# Mutating a nanobody against a Bosea cupin domain

The binder covers a patch of β-strands and adjoining loops on a cupin type-2 domain-containing protein from an unclassified Bosea. It is a nanobody of 124 residues. All structures and binding effects described here are inferred by computation, and none has been observed in an experiment.

Target sequence: MRVIQPNSELEKWREGVLTSMRISAVVGSHQLCIFEQLCQPGLGAPMHAHTVEEILEVVEGQAEIRIEDEVMSVLPNQSVIVPAGSRHGFTNSGAGTLKVRATLASPVFEASYDDSEEVKRRYSPDAPP

Starting nanobody: QVQLQESGGGLVQAGGSLRLSCAASEHTPPFQPMGWFRQAPGKEREFVAAIIGPDNSTYYADSVKGRFTISRDNAKRTQYLQMSSLKPEDTAVYYCAAIVYLSTKTGEVRDAYWGQGTQVTVSS

Folding the sequences together gives this model.
């Protein structure tokens, strides 16, 4: 058994959004990744889709989460299940920093954004564990 | 806790205009989805308009589209409903809402924080 200590460094994914990848293929996961994002007020993730299911949890602050035509205010200790292929996004609706934790049913991050034809891929390893 | 205070209701003749205002408490998140709903006597509360996100995307019930305009000033935590070309069937109590859940397709709201309501009466 190996204990994983996530890298504490934060990666800027976009203006006002910092990401910490906690678990992925890079550290030997085969089926899941888990990452956290810190989002400034009014900022978050634009509309996009994954080919896999995602769980979005609000850890701190308040989020507006959109899945297709549904909009929901989500508070700390609450989560939503984003079905595979569903268009979704979220925004920090509060005045402080939003912290979300995302789990994808994939060992790597992959997303297709509505405002781009490019599929974004992240955290693929150079070599298997 | 979210607290909402409506103002601007009253009596107006058909074809007239009114502007409703809703002030939200300082505990209201600055980008909280906000909306207006109305309830006529003997009827269910119905969706009128919503304003969502930092880009102020708007959504309207078909019955008011083109006649009503929702707007807001996020810095003041205040939203507005400009009502024009008013009809007797617009007579209702109008409620400001801080929306927890909204279907933008159907206008369904499952949860919200509500104001006390303000009466709008449109005479023929």
């Amino acid at each position: 058994m190996r204990v994983i200590q996530p890298n504490s460094e934060l990666e800027k994914w976009r203006e006002g959004v910092l990401t910490s990848m906690r678990i992925s293929a890079v550290v030997g996961s085969h089926q899941l990744c888990i990452f956290e994002q810190l989002c400034q007020p009014g900022l978050g993730a634009p509309m996009h889709a994954h080919t896999v299911e995602e769980i979005l949890e609000v850890v701190e602050g308040q989020a507006e989460i959109r899945i297709e035509d549904e909009v929901m205010s989500v508070l700390p200790n609450q989560s939503v299940i984003v079905p595979a292929g569903s268009r979704h996004g979220f925004t920090n609706s509060g005045a402080g920093t939003l912290k979300v934790r995302a789990t994808l049913a994939s060992p790597v991050f992959e997303a297709s954004y509505d405002d781009s034809e490019e599929v974004k891929r992240r955290y693929s390893p150079d070599a298997p564990p | 806790q979210v607290q909402l205070q409506e103002s601007g209701g009253g009596l107006v003749q058909a074809g007239g205009s009114l502007r409703l205002s809703c002030a939200a408490s300082e505990h209201t998140p600055p980008f909280q989805p906000m909306g207006w709903f109305r309830q006529a006597p003997g009827k269910e509360r119905e969706f009128v308009a919503a304003i969502i996100g930092p880009d102020n995307s708007t959504y309207y019930a078909d019955s008011v589209k083109g006649r009503f305009t929702i707007s807001r000033d996020n810095a003041k935590r205040t939203q507005y409903l400009q009502m024009s070309s008013l009809k007797p069937e617009d007579t209702a109590v109008y409620y400001c809402a801080a929306i927890v859940y909204l279907s933008t397709k159907t206008g369904e709201v499952r949860d919200a924080y509500w104001g006390q309501g303000t009466q709008v009466t449109v005479s023929s």

Numbering runs sequentially along each chain and follows no antibody scheme. In the starting model, the nanobody's CDR3 lies along the target stretch from D69 to S73, making backbone hydrogen bonds to D69, V71 and S73. CDR1 reaches target Q62, E64 and the region around S93, while CDR2 meets G42, V71 and T91. Each mutant is built on the reference, the best design so far, and compared with it. All mutations are in the binder.

## Mutant 1: G53->Y

Predicted affinity for the target improves after G53->Y. The CDR2 glycine has no steady contact, and the tyrosine only grazes target T91. Elsewhere, binder Y59 gains a hydrogen bond to target R66, while binder P29, I52 and P54 lose packing against Q62, V71 and G42, respectively.

Replacing glycine restricts the backbone and may reseat the loop, but the contacts do not clearly explain the gain. This mutant becomes the reference.

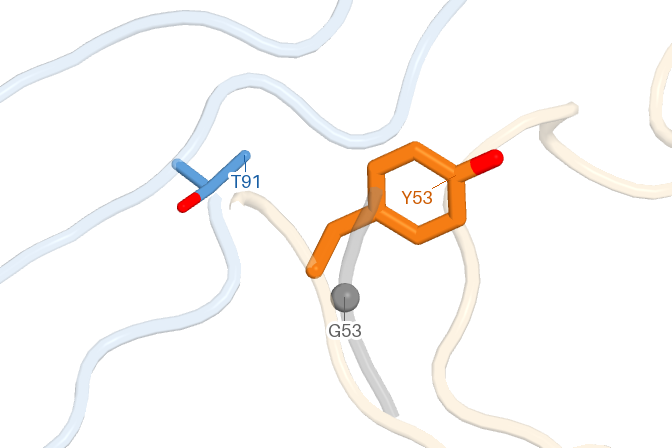
G53->Y beside target T91, with the old side chain in gray, the new one in orange and target residues in blue. These views use one predicted model apiece and draw its polar contacts as dashes; the text follows the consensus of the predictions, so the two can differ.

## Mutant 2: P30->Q, Y59->Q, T104->Y

With these three mutations in place, the target is predicted to be engaged far worse than by the reference. The model cannot place the mutant reliably, so only the old contacts are known. P30 in CDR1 rests against target G94 and A95, Y59 in CDR2 bonds to R66, and T104 in CDR3 bonds to the backbone of D69.

All three loops change at once, and no single mutation can be blamed. None is kept.

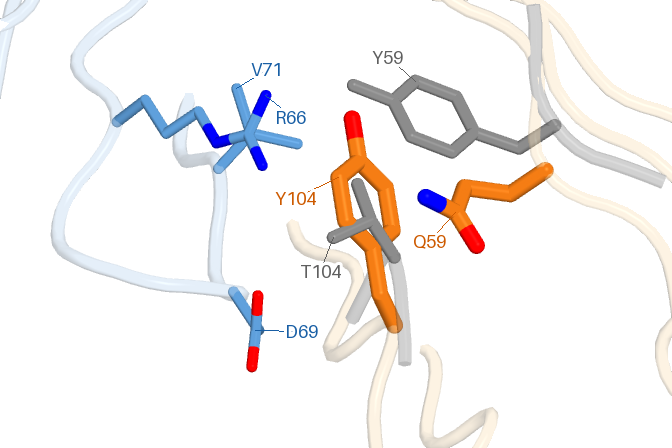
T104->Y and Y59->Q with target R66, D69 and V71.

## Mutant 3: Y101->Q

If we introduce Y101->Q, the model gives looser binding. The CDR3 tyrosine hydrogen-bonds to target E70 and lies against both E70 and M72. Glutamine keeps only the M72 contact, and new packing between binder Y53 and target T91 does not compensate.

Glutamine can donate a hydrogen bond to a carboxylate, but it makes none here, so losing hold of E70 is the likely cost. The reference keeps Y101.

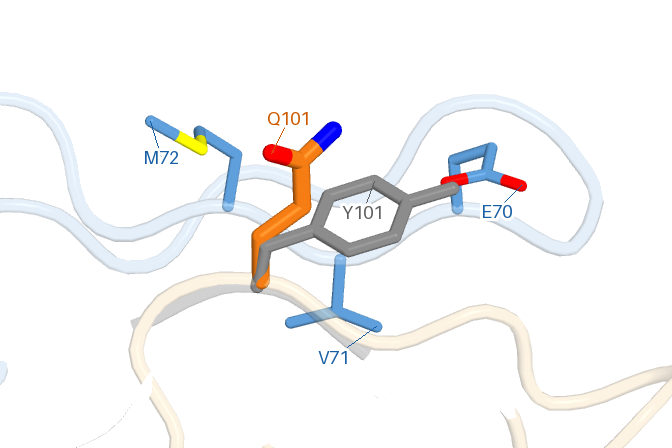
Y101->Q with target E70, V71 and M72.

## Mutant 4: P30->I, Y53->G, T104->L

Following these mutations, the target is expected to be bound about as well as by the reference. I30 keeps the proline's contact with target A95 but drops G94. The restored G53 gives up the light touch on T91 and bonds to E64 through its backbone.

L104 retains the backbone pairing with target D69 and trades threonine's additional hydrogen bond for packing against D69 and V71. The packing of binder P29, I52 and P54 that disappeared in mutant 1 returns. Gains and losses may cancel, and the reference stays.

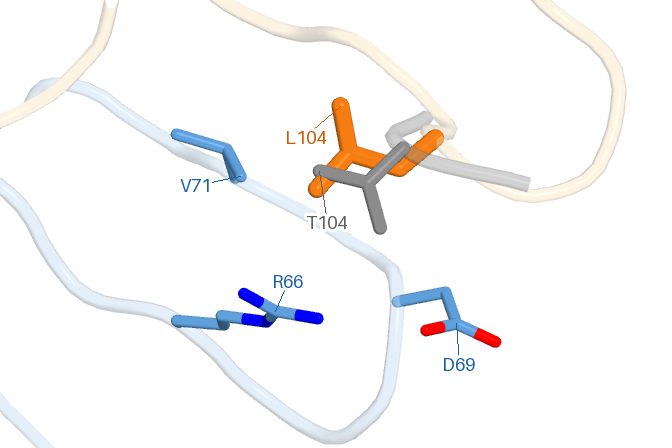
T104->L with target R66, D69 and V71.

## Mutant 5: L102->I

Carrying L102->I, the modelled complex appears about as stable as the reference. Both residues pair with target V71 through the CDR3 backbone, which probably explains why the isomers are interchangeable. Binder I52, Y53 and P54 pick up contacts with target V71, T91 and M47, respectively, without a clear benefit. The mutation is not carried forward.

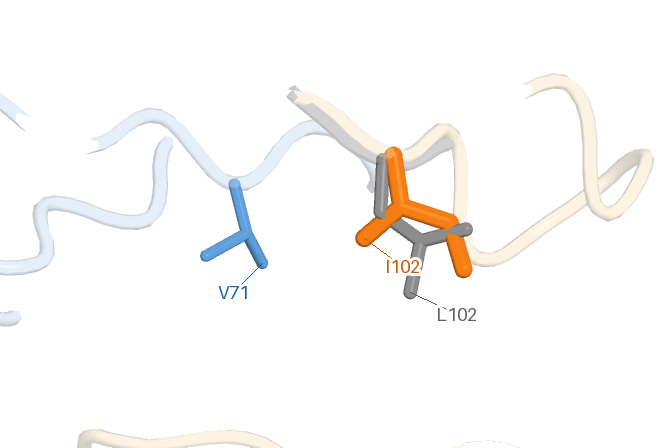
L102->I beside target V71.

## Mutant 6: I52->L

Grafting I52->L onto the reference leaves its predicted grip essentially unchanged. In CDR2, isoleucine only brushes target V71, whereas leucine settles against it. Either aliphatic side chain suits a valine neighbour, and the closer fit seems to add little. I52 stays.

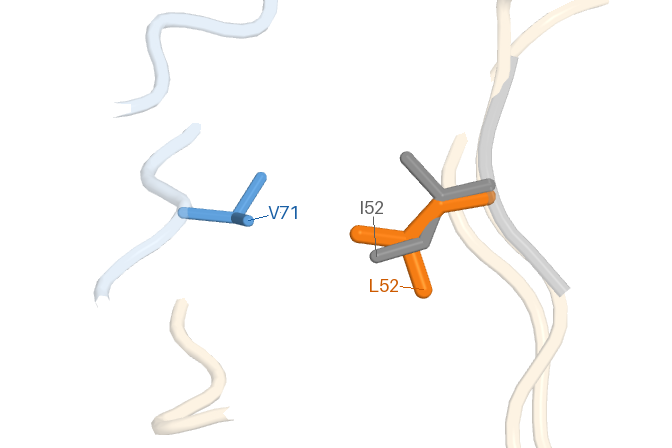
I52->L beside target V71.

## Mutant 7: I52->T, Y53->R, P54->M

Computed affinity falls sharply after this rewrite of CDR2. In the reference, I52 lies loosely by target V71, Y53 by T91, and P54 by G42 and T91. The mutant has no trustworthy bound arrangement.

Although the old contacts are light, adding a charge and replacing a rigid proline with a long, flexible methionine may disturb the loop's shape. The reference is retained.

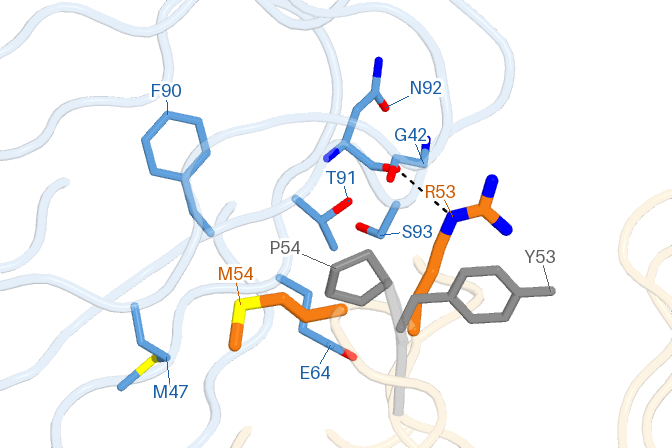
P54->M and Y53->R with target G42, M47, E64 and F90 through S93.

## Mutant 8: P29->V, F31->N, P33->H

With these CDR1 mutations, predicted engagement is far poorer than for the reference, and the binder's position becomes uncertain. Beforehand, P29 touches target S93 and P33 touches E64. F31 lies against P41, G42 and S93 and pairs with the S93 backbone.

Removing two prolines and an aromatic ring could cost both rigidity and nonpolar surface, though the effects cannot be separated. The mutations are dropped.

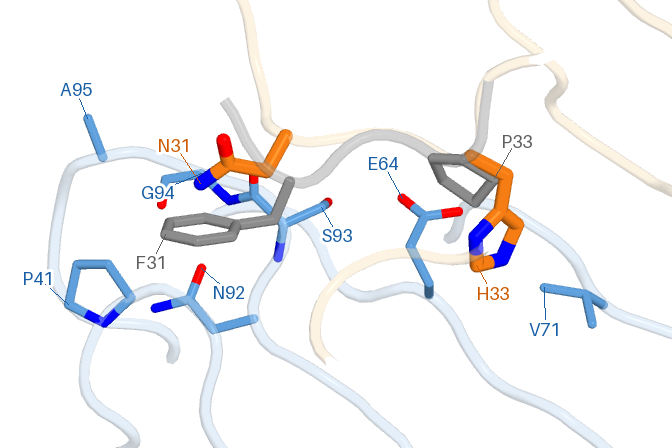
F31->N and P33->H laid onto the earlier design's pose, with target P41, E64, V71 and N92 through A95.

## Mutant 9: F31->Y, P33->R, Y101->I

Introducing this trio gives much looser predicted binding, with no dependable model of the complex. Y31 adds a hydroxyl to the ring that faces target P41, G42 and S93. R33 might in principle pair with target E64, but it is much longer than the proline that sits there. I101 has no side-chain donor to replace tyrosine's bond to E70.

Any of these could contribute, and the reference stands.

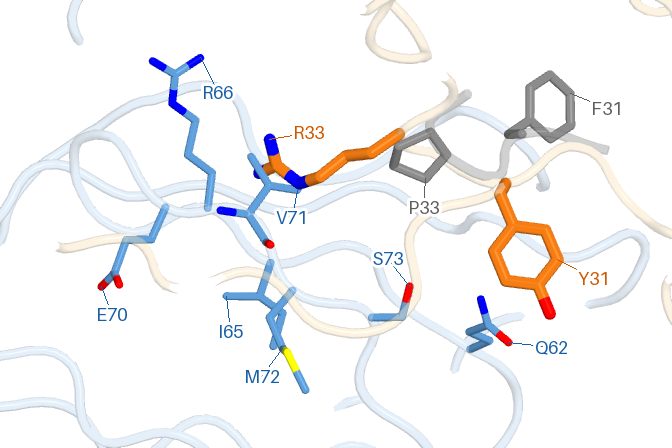
F31->Y and P33->R laid onto the earlier design's pose, with target Q62, I65, R66 and E70 through S73.

## Mutant 10: P30->V, L102->I, T104->L

Following these mutations, the target is predicted to be bound better than by the reference. V30 keeps the contact with target A95, drops G94 and gains a backbone hydrogen bond to S93. Unlike proline, valine has a free backbone NH. I102 preserves the pairing with V71.

L104 keeps the backbone bond to target D69 and exchanges threonine's extra bond for packing against R66 and V71. Binder P29, I52 and P54 regain their packing, while Y59 loses its bond to R66. L102->I was neutral alone, so positions 30 and 104 are plausible contributors, but neither is isolated. All three mutations enter the reference.

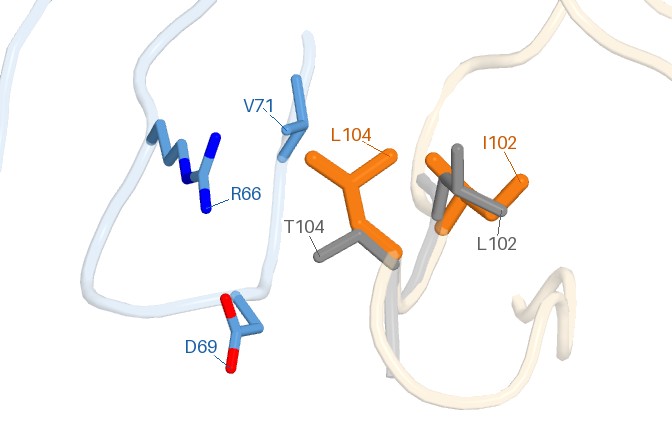
T104->L and L102->I with target R66, D69 and V71.

## Mutant 11: F31->R, P54->Y, L104->T

Carrying these mutations, the computed complex appears far less stable than the reference, and the binder shifts. R31 leaves target P41 and G42, stays against S93, and bonds to Q62 and G94. Y54 leaves G42, lies against F90 and T91, and bonds to A45 and E64. T104 recovers its extra bond to D69 but loses leucine's packing against R66 and V71.

Binder V30 also loses its bond to target S93, and Q32 its bond to Q62. The new hydrogen bonds apparently do not pay for the displaced fit. The reference is unchanged.

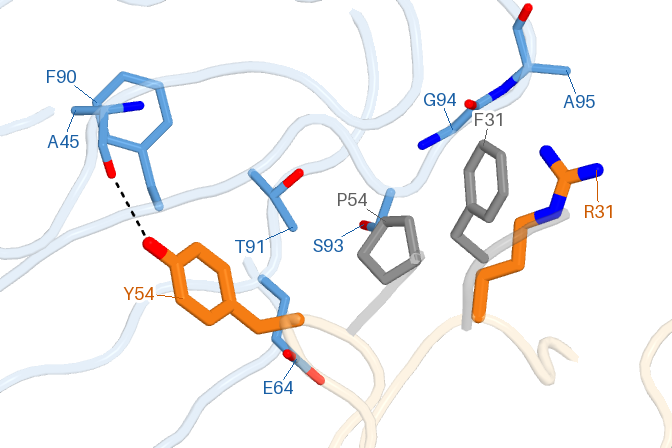
F31->R and P54->Y with target A45, E64, F90, T91 and S93 through A95.

## Mutant 12: F31->Y, Y101->W, S103->G

Grafting this set onto the reference greatly loosens its predicted grip and shifts the binder. Y31 reproduces phenylalanine's contacts with target P41, G42 and S93. W101 still meets M72 but loses both the bond and the packing with E70. In CDR3, S103 skims D69 and E70, whereas G103 skims only D69.

The lost hold on E70 echoes mutant 3, and glycine may also slacken the loop. These mutations are discarded.

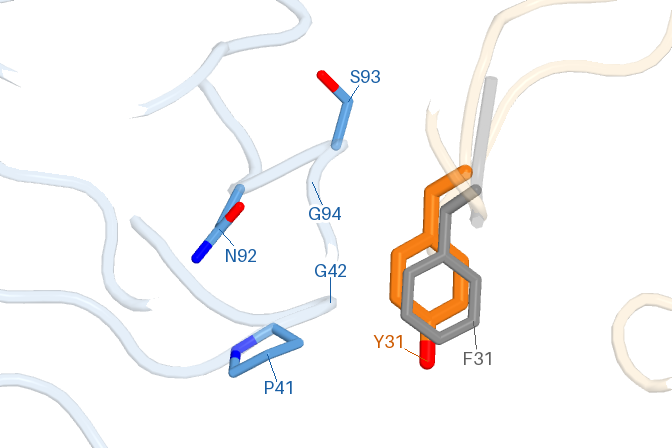
F31->Y with target P41, G42 and N92 through G94.

## Mutant 13: F31->Y, P33->L, Y101->L

Predicted affinity is greatly reduced after these mutations, and the model finds no convincing placement. The ring facing target P41, G42 and S93 again gains a hydroxyl, the proline against E64 becomes a bulkier leucine, and L101 cannot hydrogen-bond to E70 through its side chain.

Mutant 9 changes the same positions with a similar result, but neither mutant singles out a cause. The reference holds.

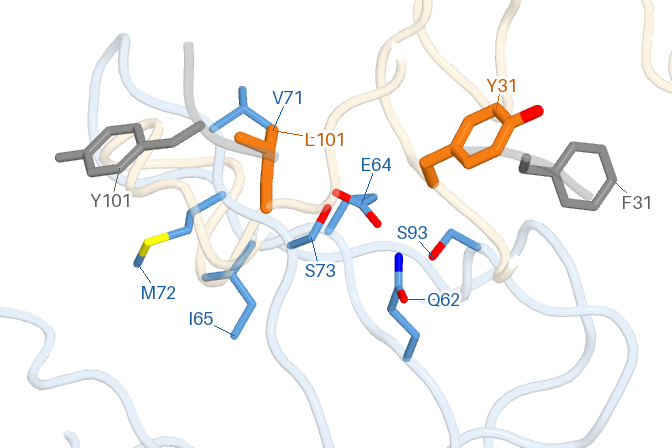
F31->Y and Y101->L laid onto the earlier design's pose, with target Q62, E64, I65, V71 through S73 and S93.

## Mutant 14: P54->A, Y101->Q, S103->N

With this combination in place, the model has the target engaged better than by the reference. A54 keeps the contact with target T91, gives up G42 and bonds to E64 through its backbone, plausibly using the NH that proline lacks. Q101 no longer lies against E70, but it keeps the M72 contact and, unlike in mutant 3, the hydrogen bond to E70. N103 turns serine's faint contact into packing and a hydrogen bond with E70.

Binder Q32, P33 and Y53 gain packing against target S93, V71 and G42, respectively. In exchange, P29 leaves Q62, V30 loses its S93 bond and F31 leaves P41. Two amides holding one carboxylate may explain part of the gain, and the value of Q101 evidently depends on its surroundings. All three mutations join the reference.

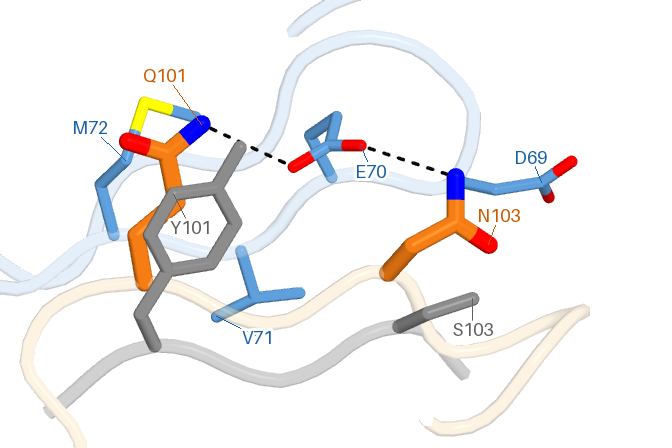
Y101->Q and S103->N with target D69, E70, V71 and M72.

## Mutant 15: P33->F, Y53->F, Y59->N

If we introduce these mutations, the prediction is much looser binding. F33 keeps the contact with target V71 but loses E64. In the current reference, Y53 lies against G42, T91 and S93 and bonds to E64 through its backbone, and Y59 again bonds to R66. Neither F53 nor N59 holds a steady contact.

Binder I52 also leaves V71, and A54 loses its E64 bond. New contacts, including binder P29 with target L75, do not compensate. CDR2 seems to lift away, perhaps pushed by the larger F33, so the missing hydroxyl at 53 cannot be blamed alone. The reference remains.

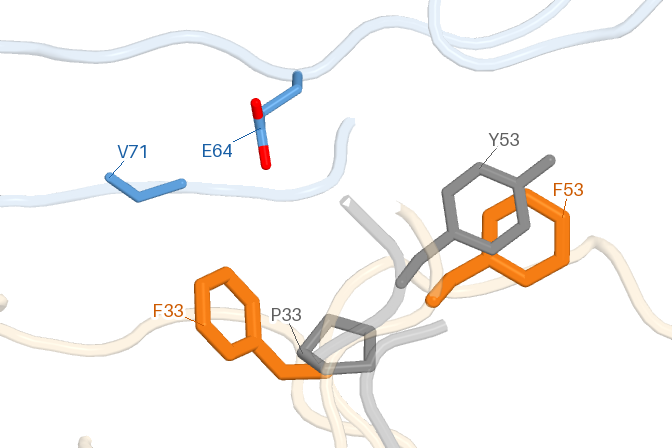
Y53->F and P33->F with target E64 and V71, the old binder laid onto the new pose.

## What this target wants from a binder

Mutant 14 is the best design overall, with a confidently modelled interface and far better predicted binding than the start. It carries P30->V, G53->Y, P54->A, Y101->Q, L102->I, S103->N and T104->L.

Final nanobody: QVQLQESGGGLVQAGGSLRLSCAASEHTPVFQPMGWFRQAPGKEREFVAAIIYADNSTYYADSVKGRFTISRDNAKRTQYLQMSSLKPEDTAVYYCAAIVQINLKTGEVRDAYWGQGTQVTVSS

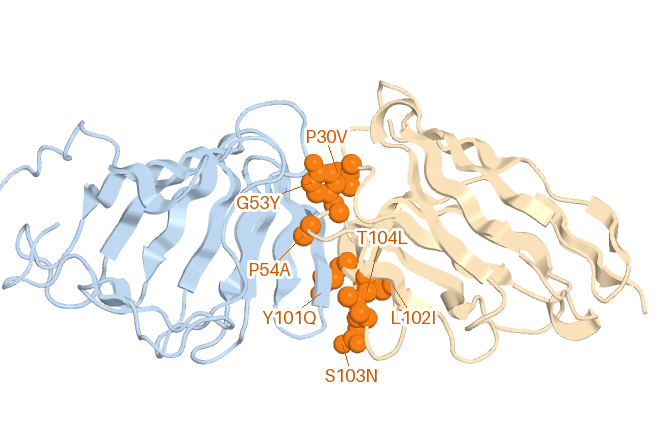
The whole final complex, with the target in pale blue, the binder in pale orange and side chains that differ from the start as orange spheres.

The predictions favor a CDR3 whose backbone pairs with the target, joining binder V100 to S73, I102 to V71 and L104 to D69. Leucine and isoleucine serve equally at 102, and leucine at 104 adds packing against V71. Target E70 appears to want polar partners, here hydrogen bonds from Q101 and N103 and a salt bridge from R110.

In CDR2, the models favor an aliphatic residue at 52 against target V71, tyrosine at 53 over G42, T91 and S93, a small residue at 54 whose backbone can reach E64, and Y59 toward R66. In CDR1, they favor keeping Q32 by target S73 and S93, and the compact P33 against E64 and V71.

The predictions disfavor changes at 101 that give up E70, bulky residues at 54, and replacement of F31 or P33. The last two cautions rest only on combined mutations, and F31 is not among the final design's main contacts, so they are less certain.